# Mutating a minibinder against an anti-sigma factor antagonist

The target is an anti-sigma factor antagonist from a Phycisphaerales bacterium.

Target sequence: MLISSRPPPRAKEGCAMDGSATTFNARVRDGVHVIELVRADVLDPKYIIEFQAELLARIEGAPGAVFVIDFDSVRFLSSTALGALVEAHKACTKGGGTLCVAGASKEIVQALKLIRLHKLVRMYDTVDEAVAKRGV

Starting binder sequence: SKSRKEAQIRFLKSQAKILQEIYEDNKDKLDEETQEKFLRVLAYVEDVIKNRSDEEEIKKAIHELDKIYFRIIFELFKKNQ

Structure prediction before any mutation:
């Protein structure tokens, strides 16, 4: 119901996004690009265009790559977030890569199934599982 | 900028398409008032896309789609309790 506000997950010192104003942190783990959202409201209409633009740029810069979006902090899935996910999926597919989601709550999984996104984007219980299976 | 506006329009198209699919799959479960409101919002959004309206209007369209989305989801989840 209410979007819970938490401090962003702690990023390790020296991660690639130091000093930049970004909507997510990106890390490469075993060749898989893990996208960590910096705050729950980054998926609000206010920030979603910037999030989408930044995410698409990274996807287009890494053709063929596997991308995992970590939904651990996501409490609500707005229609704006769904639009961004569909565009990311299309961009990954166009480049020969894959987009998947990990760590989504039961409620978020239900919402994704309601819109049939689960048929486009594979979902994993954890980021570790998604990385191990390389989005397959 | 022109590149940003193109990205905004692409985003709005995808958002509208997703909501239209949700609506079509579930419209028989929605009350008539919600159905009418969705169709009005969709018509507005289609005009914004067709006319390549300015960034303020695009942002408003995104917001209106998000508002009707939450109303639809709320009705669907409420009926499933």
């Amino acid at each position: 119901m209410l979007i819970s506000s938490r401090p962003p997950p702690r990023a390790k010192e020296g991660c690639a996004m130091d000093g930049s104003a970004t909507t997510f942190n990106a890390r490469v783990r075993d060749g898989v690009h893990v996208i960590e959202l910096v705050r729950a409201d980054v998926l609000d209409p206010k920030y979603i265009i910037e999030f989408q633009a930044e995410l698409l740029a990274r996807i287009e810069g890494a053709p063929g790559a596997v991308f995992v979006i970590d939904f651990d902090s996501v409490r609500f899935l707005s229609s704006t977030a769904l639009g961004a996910l569909v565009e990311a999926h299309k961009a990954c597919t166009k480049g020969g890569g894959t987009l998947c989601v990990a760590g989504a709550s039961k409620e978020i999984v239900q919402a994704l199934k309601l819109i049939r996104l689960h048929k486009l984007v594979r979902m994993y219980d954890t980021v570790d599982e998604a990385v191990a299976k390389r989005g397959v | 900028s022109k590149s940003r506006k193109e990205a905004q329009i692409r985003f709005l198209k995808s958002q509208a398409k997703i909501l239209q699919e949700i609506y079509e799959d579930n419209k028989d479960k929605l009350d008539e008032e919600t159905q009418e409101k969705f169709l009005r919002v969709l018509a507005y959004v289609e005009d914004v896309i067709k006319n390549r309206s300015d960034e303020e209007e695009i942002k408003k369209a995104i917001h209106e789609l998000d508002k009707i989305y939450f109303r639809i989801i709320f009705e669907l989840f409420k009926k499933n309790q």

Every structure and binding outcome described here comes from computational prediction rather than measurement.

## I62->M

This mutation in the binder's third helix is predicted to stabilize the complex. I62 only grazes the target's P45, I49 and T80, whereas M62 packs against P45. A longer, unbranched side chain probably reaches this nonpolar surface more easily. The design becomes the template, the best binder so far and the basis for further mutations.

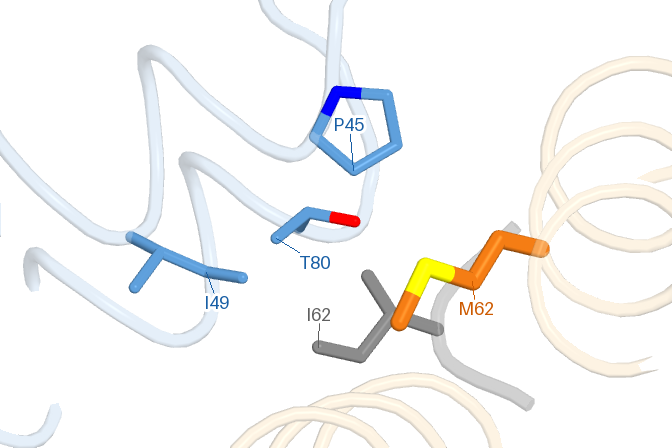
I62->M beside the target's P45, I49 and T80, with the old side chain gray, the new one orange and target residues blue. These views use one predicted model apiece and draw its polar contacts as dashes; the discussion ignores those that don't recur across predictions.

## I18->V and L19->Q

Together, these first-helix mutations are predicted to destabilize the complex greatly. In the template, I18 rests on the target's L82, G83 and V86, and L19 on its S79. The variant has no reliable pose, so its contacts are unknown. Shortening one nonpolar side chain and making its neighbor polar could each do harm. The template stays.

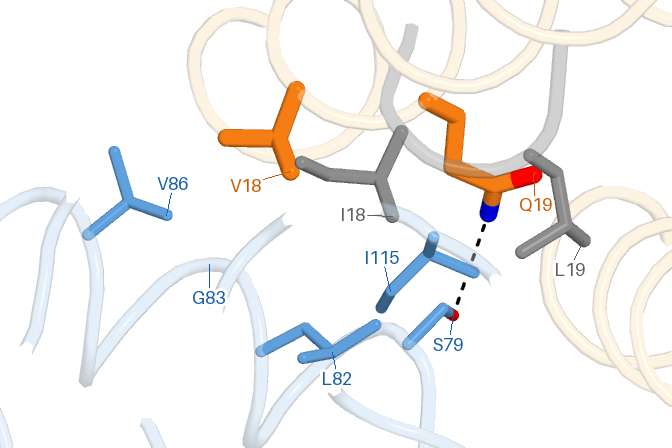
I18->V and L19->Q with the target's S79, L82, G83, V86 and I115.

## R10->K and F11->V

A large stabilization is predicted for this pair, which enters the template. In the first helix, R10 has no consistent partner, and K10 merely brushes the target's E87. F11 lies on the target's I49, Q52 and T80, while V11 sits against Q52, G83 and A84.

The binder's D66 also gains hydrogen bonds to the target's T80, although L19 and Y69 lose contacts. Removing the bulky ring may let the helix settle closer, but neither mutation is tested alone.

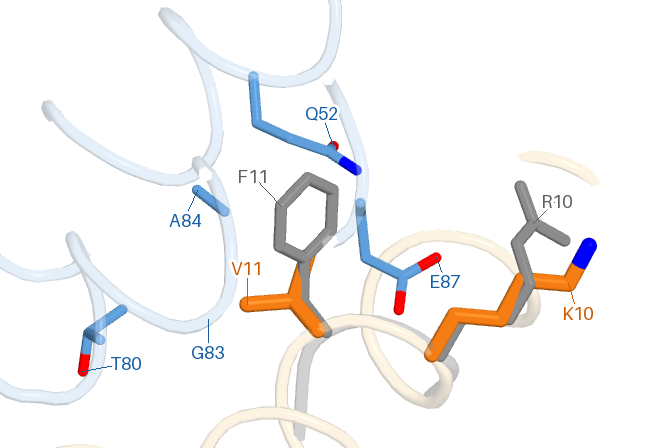
F11->V and R10->K near the target's Q52, T80, G83, A84 and E87, with the old binder overlaid on the new pose.

## Q15->N

This first-helix mutation is predicted to destabilize the complex severely. Q15 packs against the target's S79 and T80 and hydrogen-bonds to both. N15, one carbon shorter, retains only a bond to T80, and the binder's V11 loses its packing too. In this template, the shorter amide seems unable to hold the same arrangement, and Q15 is kept.

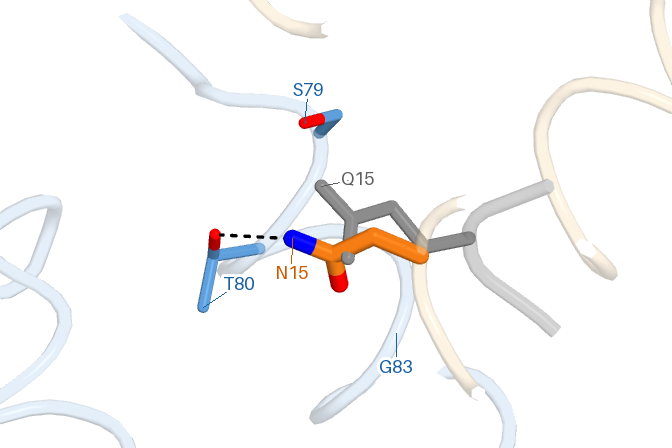
Q15->N beside the target's S79, T80 and G83.

## A7->K and Y69->E

The prediction is a much less stable complex, and the template is unchanged. A7, in the first helix, hardly reaches the target's Q52, but Y69, in the third, covers its S78, S79 and L82. No dependable pose emerges for the variant. Trading an aromatic ring for a charge beside a leucine is a plausible cause, though K7 may contribute.

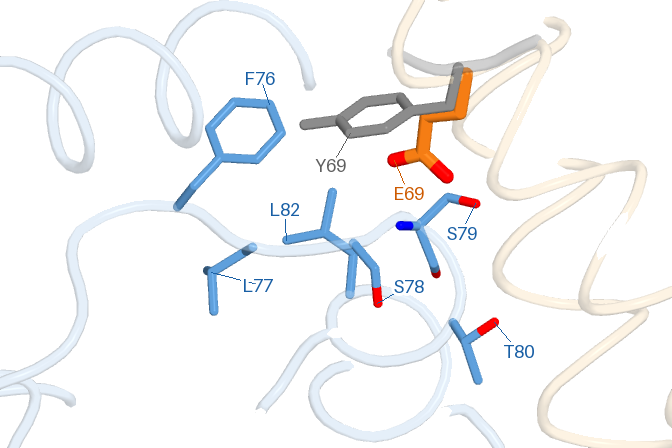
Y69->E near the target's F76, L77, S78, S79 and L82, with the variant overlaid on the template's pose.

## I18->K and Y69->R

These mutations are predicted to destabilize the complex sharply and are dropped. The binder's I18 and Y69 both pack on the target's L82, with I18 also meeting I115. The variant's pose is uncertain, but charges are generally costly to bury against such side chains. Both signs of charge at position 69 now accompany large losses, each time with a second mutation.

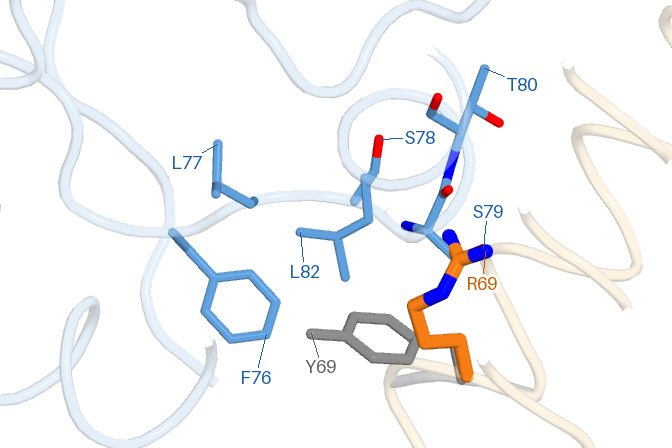
Y69->R near the target's F76, L77, S78, S79 and L82, with the variant overlaid on the template's pose.

## D25->E and F77->K

This design is predicted to stabilize the complex and becomes the template. E25, in the first helix, preserves the salt bridge that D25 makes with the target's R116. F77, in the third, packs on the target's A111, whereas K77 finds no lasting partner. Glutamate generally suits a helix better than aspartate, but the contacts themselves do not explain the gain.

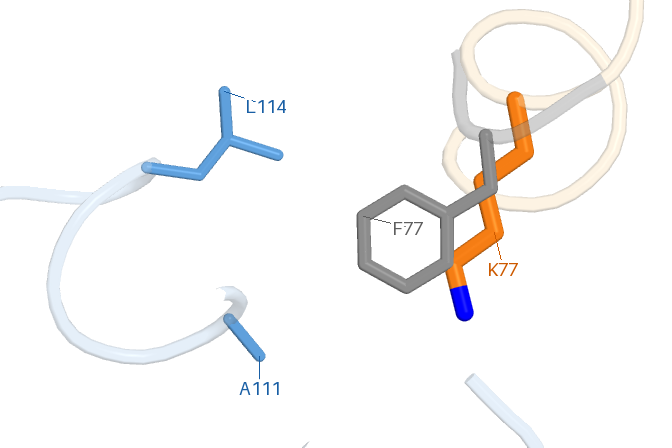
F77->K near the target's A111 and L114.

## L19->N and K59->Y

The complex is predicted to gain stability, so both mutations carry forward. L19 by now only skims the target's S79, while N19 hydrogen-bonds to it. In the third helix, K59 contacts the target's I49, and Y59 spreads across P45, K46 and I49. An amide suits a serine hydroxyl and a ring suits a broad nonpolar surface, so either mutation could help.

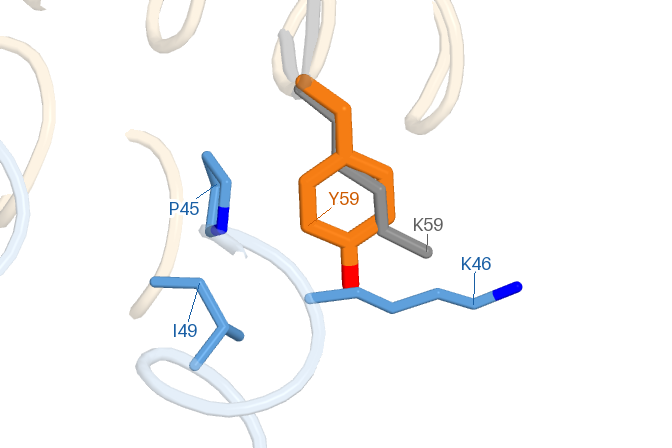
K59->Y with the target's P45, K46 and I49.

## A7->I and Q8->M

These first-helix mutations are predicted to stabilize the complex and join the template. A7 scarcely meets the target's L56, but I7 packs against Q52, A53 and L56. M8 lies on the target's I49, as Q8 does, with a less polar side chain. Greater nonpolar coverage is the likely benefit, though the two effects cannot be separated.

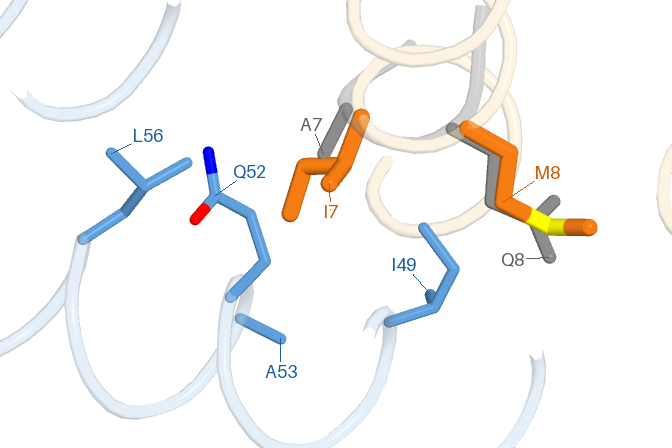
A7->I and Q8->M with the target's I49, Q52, A53 and L56.

## R4->A

Predicted stability is essentially unchanged. Near the binder's N-terminus, R4 leans on the target's I49, and A4 loses that contact, while the binder's H63 picks up the target's P45. The arginine appears dispensable, but the template remains as it is.

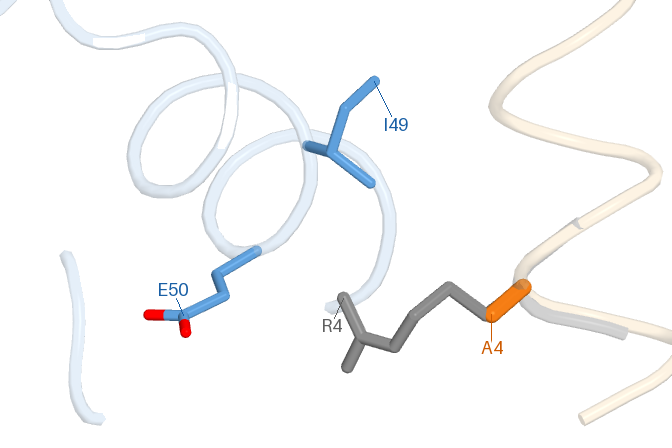
R4->A near the target's I49 and E50.

## V11->L and E25->K

This pair is predicted to destabilize the complex and is set aside. L11 keeps the target's I49, G83 and A84 but exchanges Q52 for T80. The binder's I7, S14 and M62 each lose a contact, suggesting that the larger residue disturbs the fit. K25 also replaces the salt bridge to the target's R116 with a close, presumably repulsive, pair of positive charges.

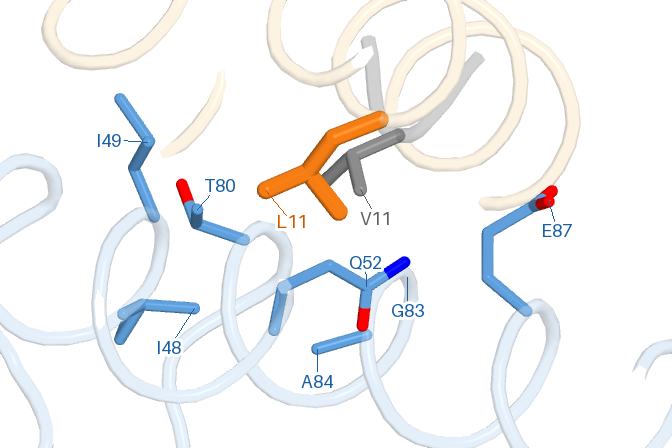
V11->L among the target's I49, Q52, T80, G83 and A84.

## Y59->M and I73->R

These third-helix mutations leave predicted stability about level. M59 keeps the target's P45 and K46 but gives up I49. Where I73 barely reaches the target's L114, R73 packs on A111 and L114 and forms a salt bridge with E107, as does the binder's K77. Meanwhile, the binder's I22 loses the target's I115. Gains and losses may cancel, and the template stands.

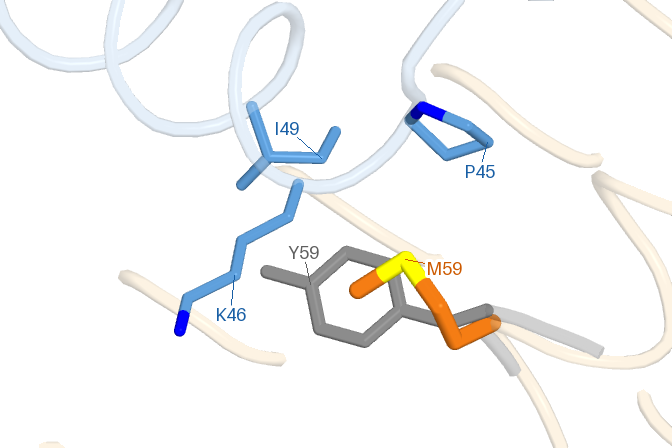
Y59->M with the target's P45, K46 and I49.

## Q15->N and E21->D

No appreciable change in stability is predicted, and neither mutation is adopted. Neither E21 nor D21, in the first helix, engages the target steadily. This time N15 keeps the packing and hydrogen bonds to the target's S79 and T80, although the binder's I22 and D66 each lose a contact. The earlier cost of Q15->N therefore seems to depend on the surrounding sequence, which now includes N19 beside the target's S79.

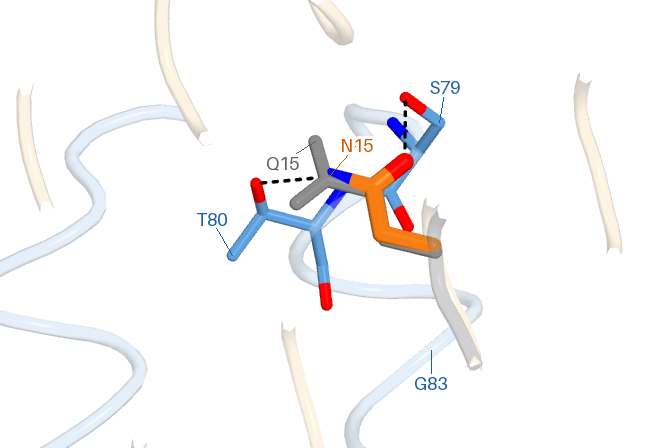
Q15->N beside the target's S79, T80 and G83.

## M62->R

Arginine here is predicted to destabilize the complex substantially, so M62 stays. R62 still meets the target's I49 and T80 but loses P45, and the binder's I7 slips off the target's L56. This largely nonpolar site probably accommodates a long, charged side chain poorly.

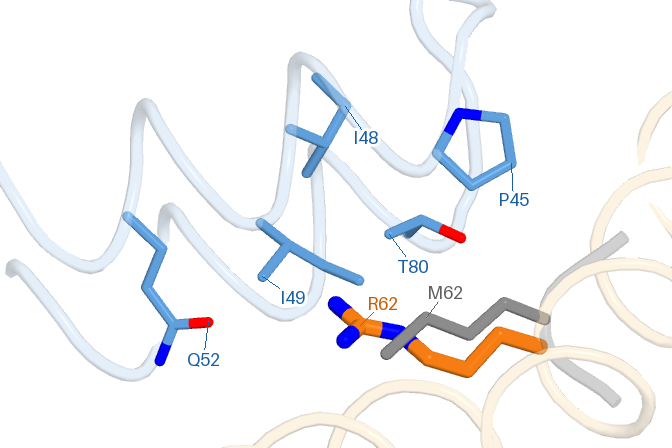
M62->R among the target's P45, I48, I49, Q52 and T80.

## I7->L and F70->I

The complex is predicted to be about as stable as before, and the template is retained. L7 keeps the target's Q52, A53 and L56 and adds I49. In the third helix, F70 packs on the target's L43 and S78, while I70 meets F76 instead. Both positions remain hydrophobic, which may matter more than their exact shape.

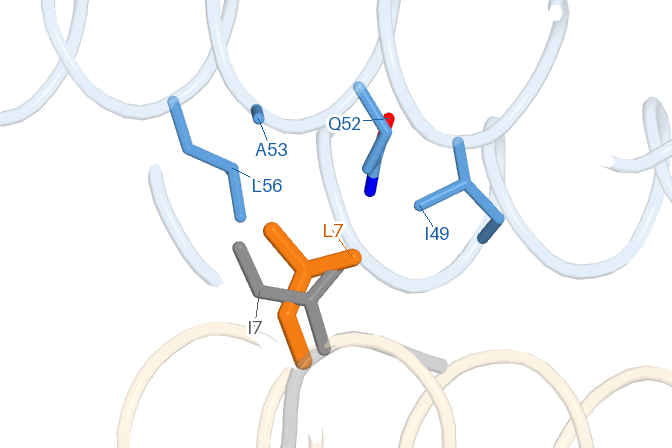
I7->L with the target's I49, Q52, A53 and L56.

## Q15->N and M62->H

This combination is predicted neither to stabilize nor to destabilize the complex noticeably, and it is not carried forward. N15 again holds the target's S79 and T80, while the binder's I22 and D66 each lose a contact. H62 gives up the target's I49 but packs on P45 and T80 and hydrogen-bonds to T80. Unlike arginine, histidine is usually neutral and here keeps P45, which may explain why it is tolerated.

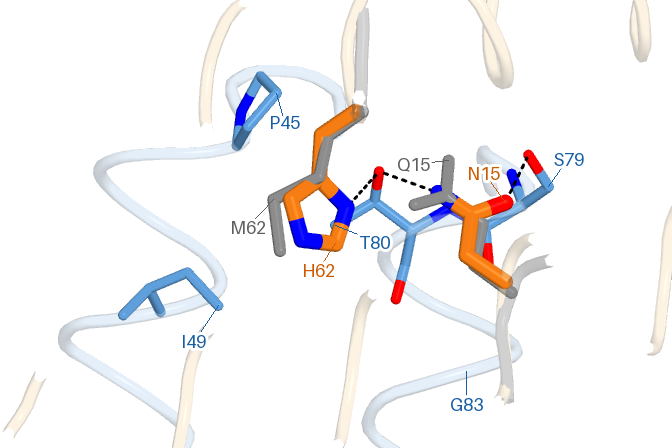
Q15->N and M62->H with the target's P45, I49, S79, T80 and G83.

## The final binder and what the target favors

The best design is the template left by A7->I and Q8->M. It also carries R10->K, F11->V, L19->N, D25->E, K59->Y, I62->M and F77->K. Its interface is modelled with confidence, and its complex is predicted to be far more stable than the starting one.

Final binder sequence: SKSRKEIMIKVLKSQAKINQEIYEENKDKLDEETQEKFLRVLAYVEDVIKNRSDEEEIYKAMHELDKIYFRIIFELKKKNQ

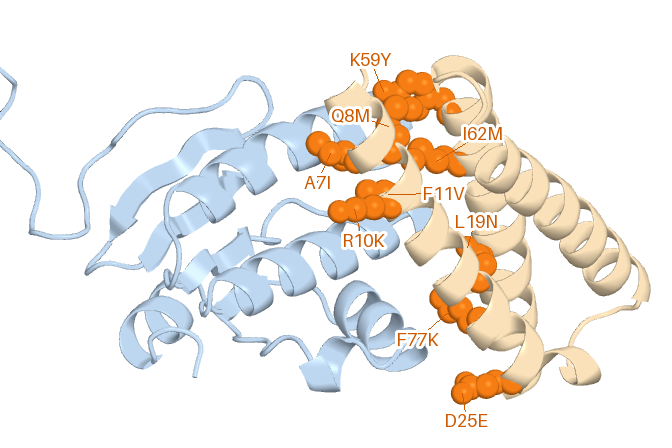
The whole final complex, with the target pale blue, the binder pale orange and side chains that differ from the start as orange spheres.

The predictions favor nonpolar coverage of the target's P45, I49 and L56, supplied by the binder's I7, M8, Y59 and M62. At binder position 11, facing the target's G83 and A84, designs with compact valine fare better than those with phenylalanine or leucine. The binder's I18, I22 and Y69 provide a second hydrophobic patch over the target's L82, L114 and I115.

Between these patches, the target's S79 and T80 take hydrogen bonds from the binder's Q15, N19 and D66, with glutamine the safer choice at position 15. At the edges, the binder's acidic E25 and E56 complement the target's R116 and K46.

The predictions argue against arginine at binder position 62. On the less direct evidence of paired mutations, they also disfavor charges at 18 and 69, a positive charge at 25 and extra bulk at 11.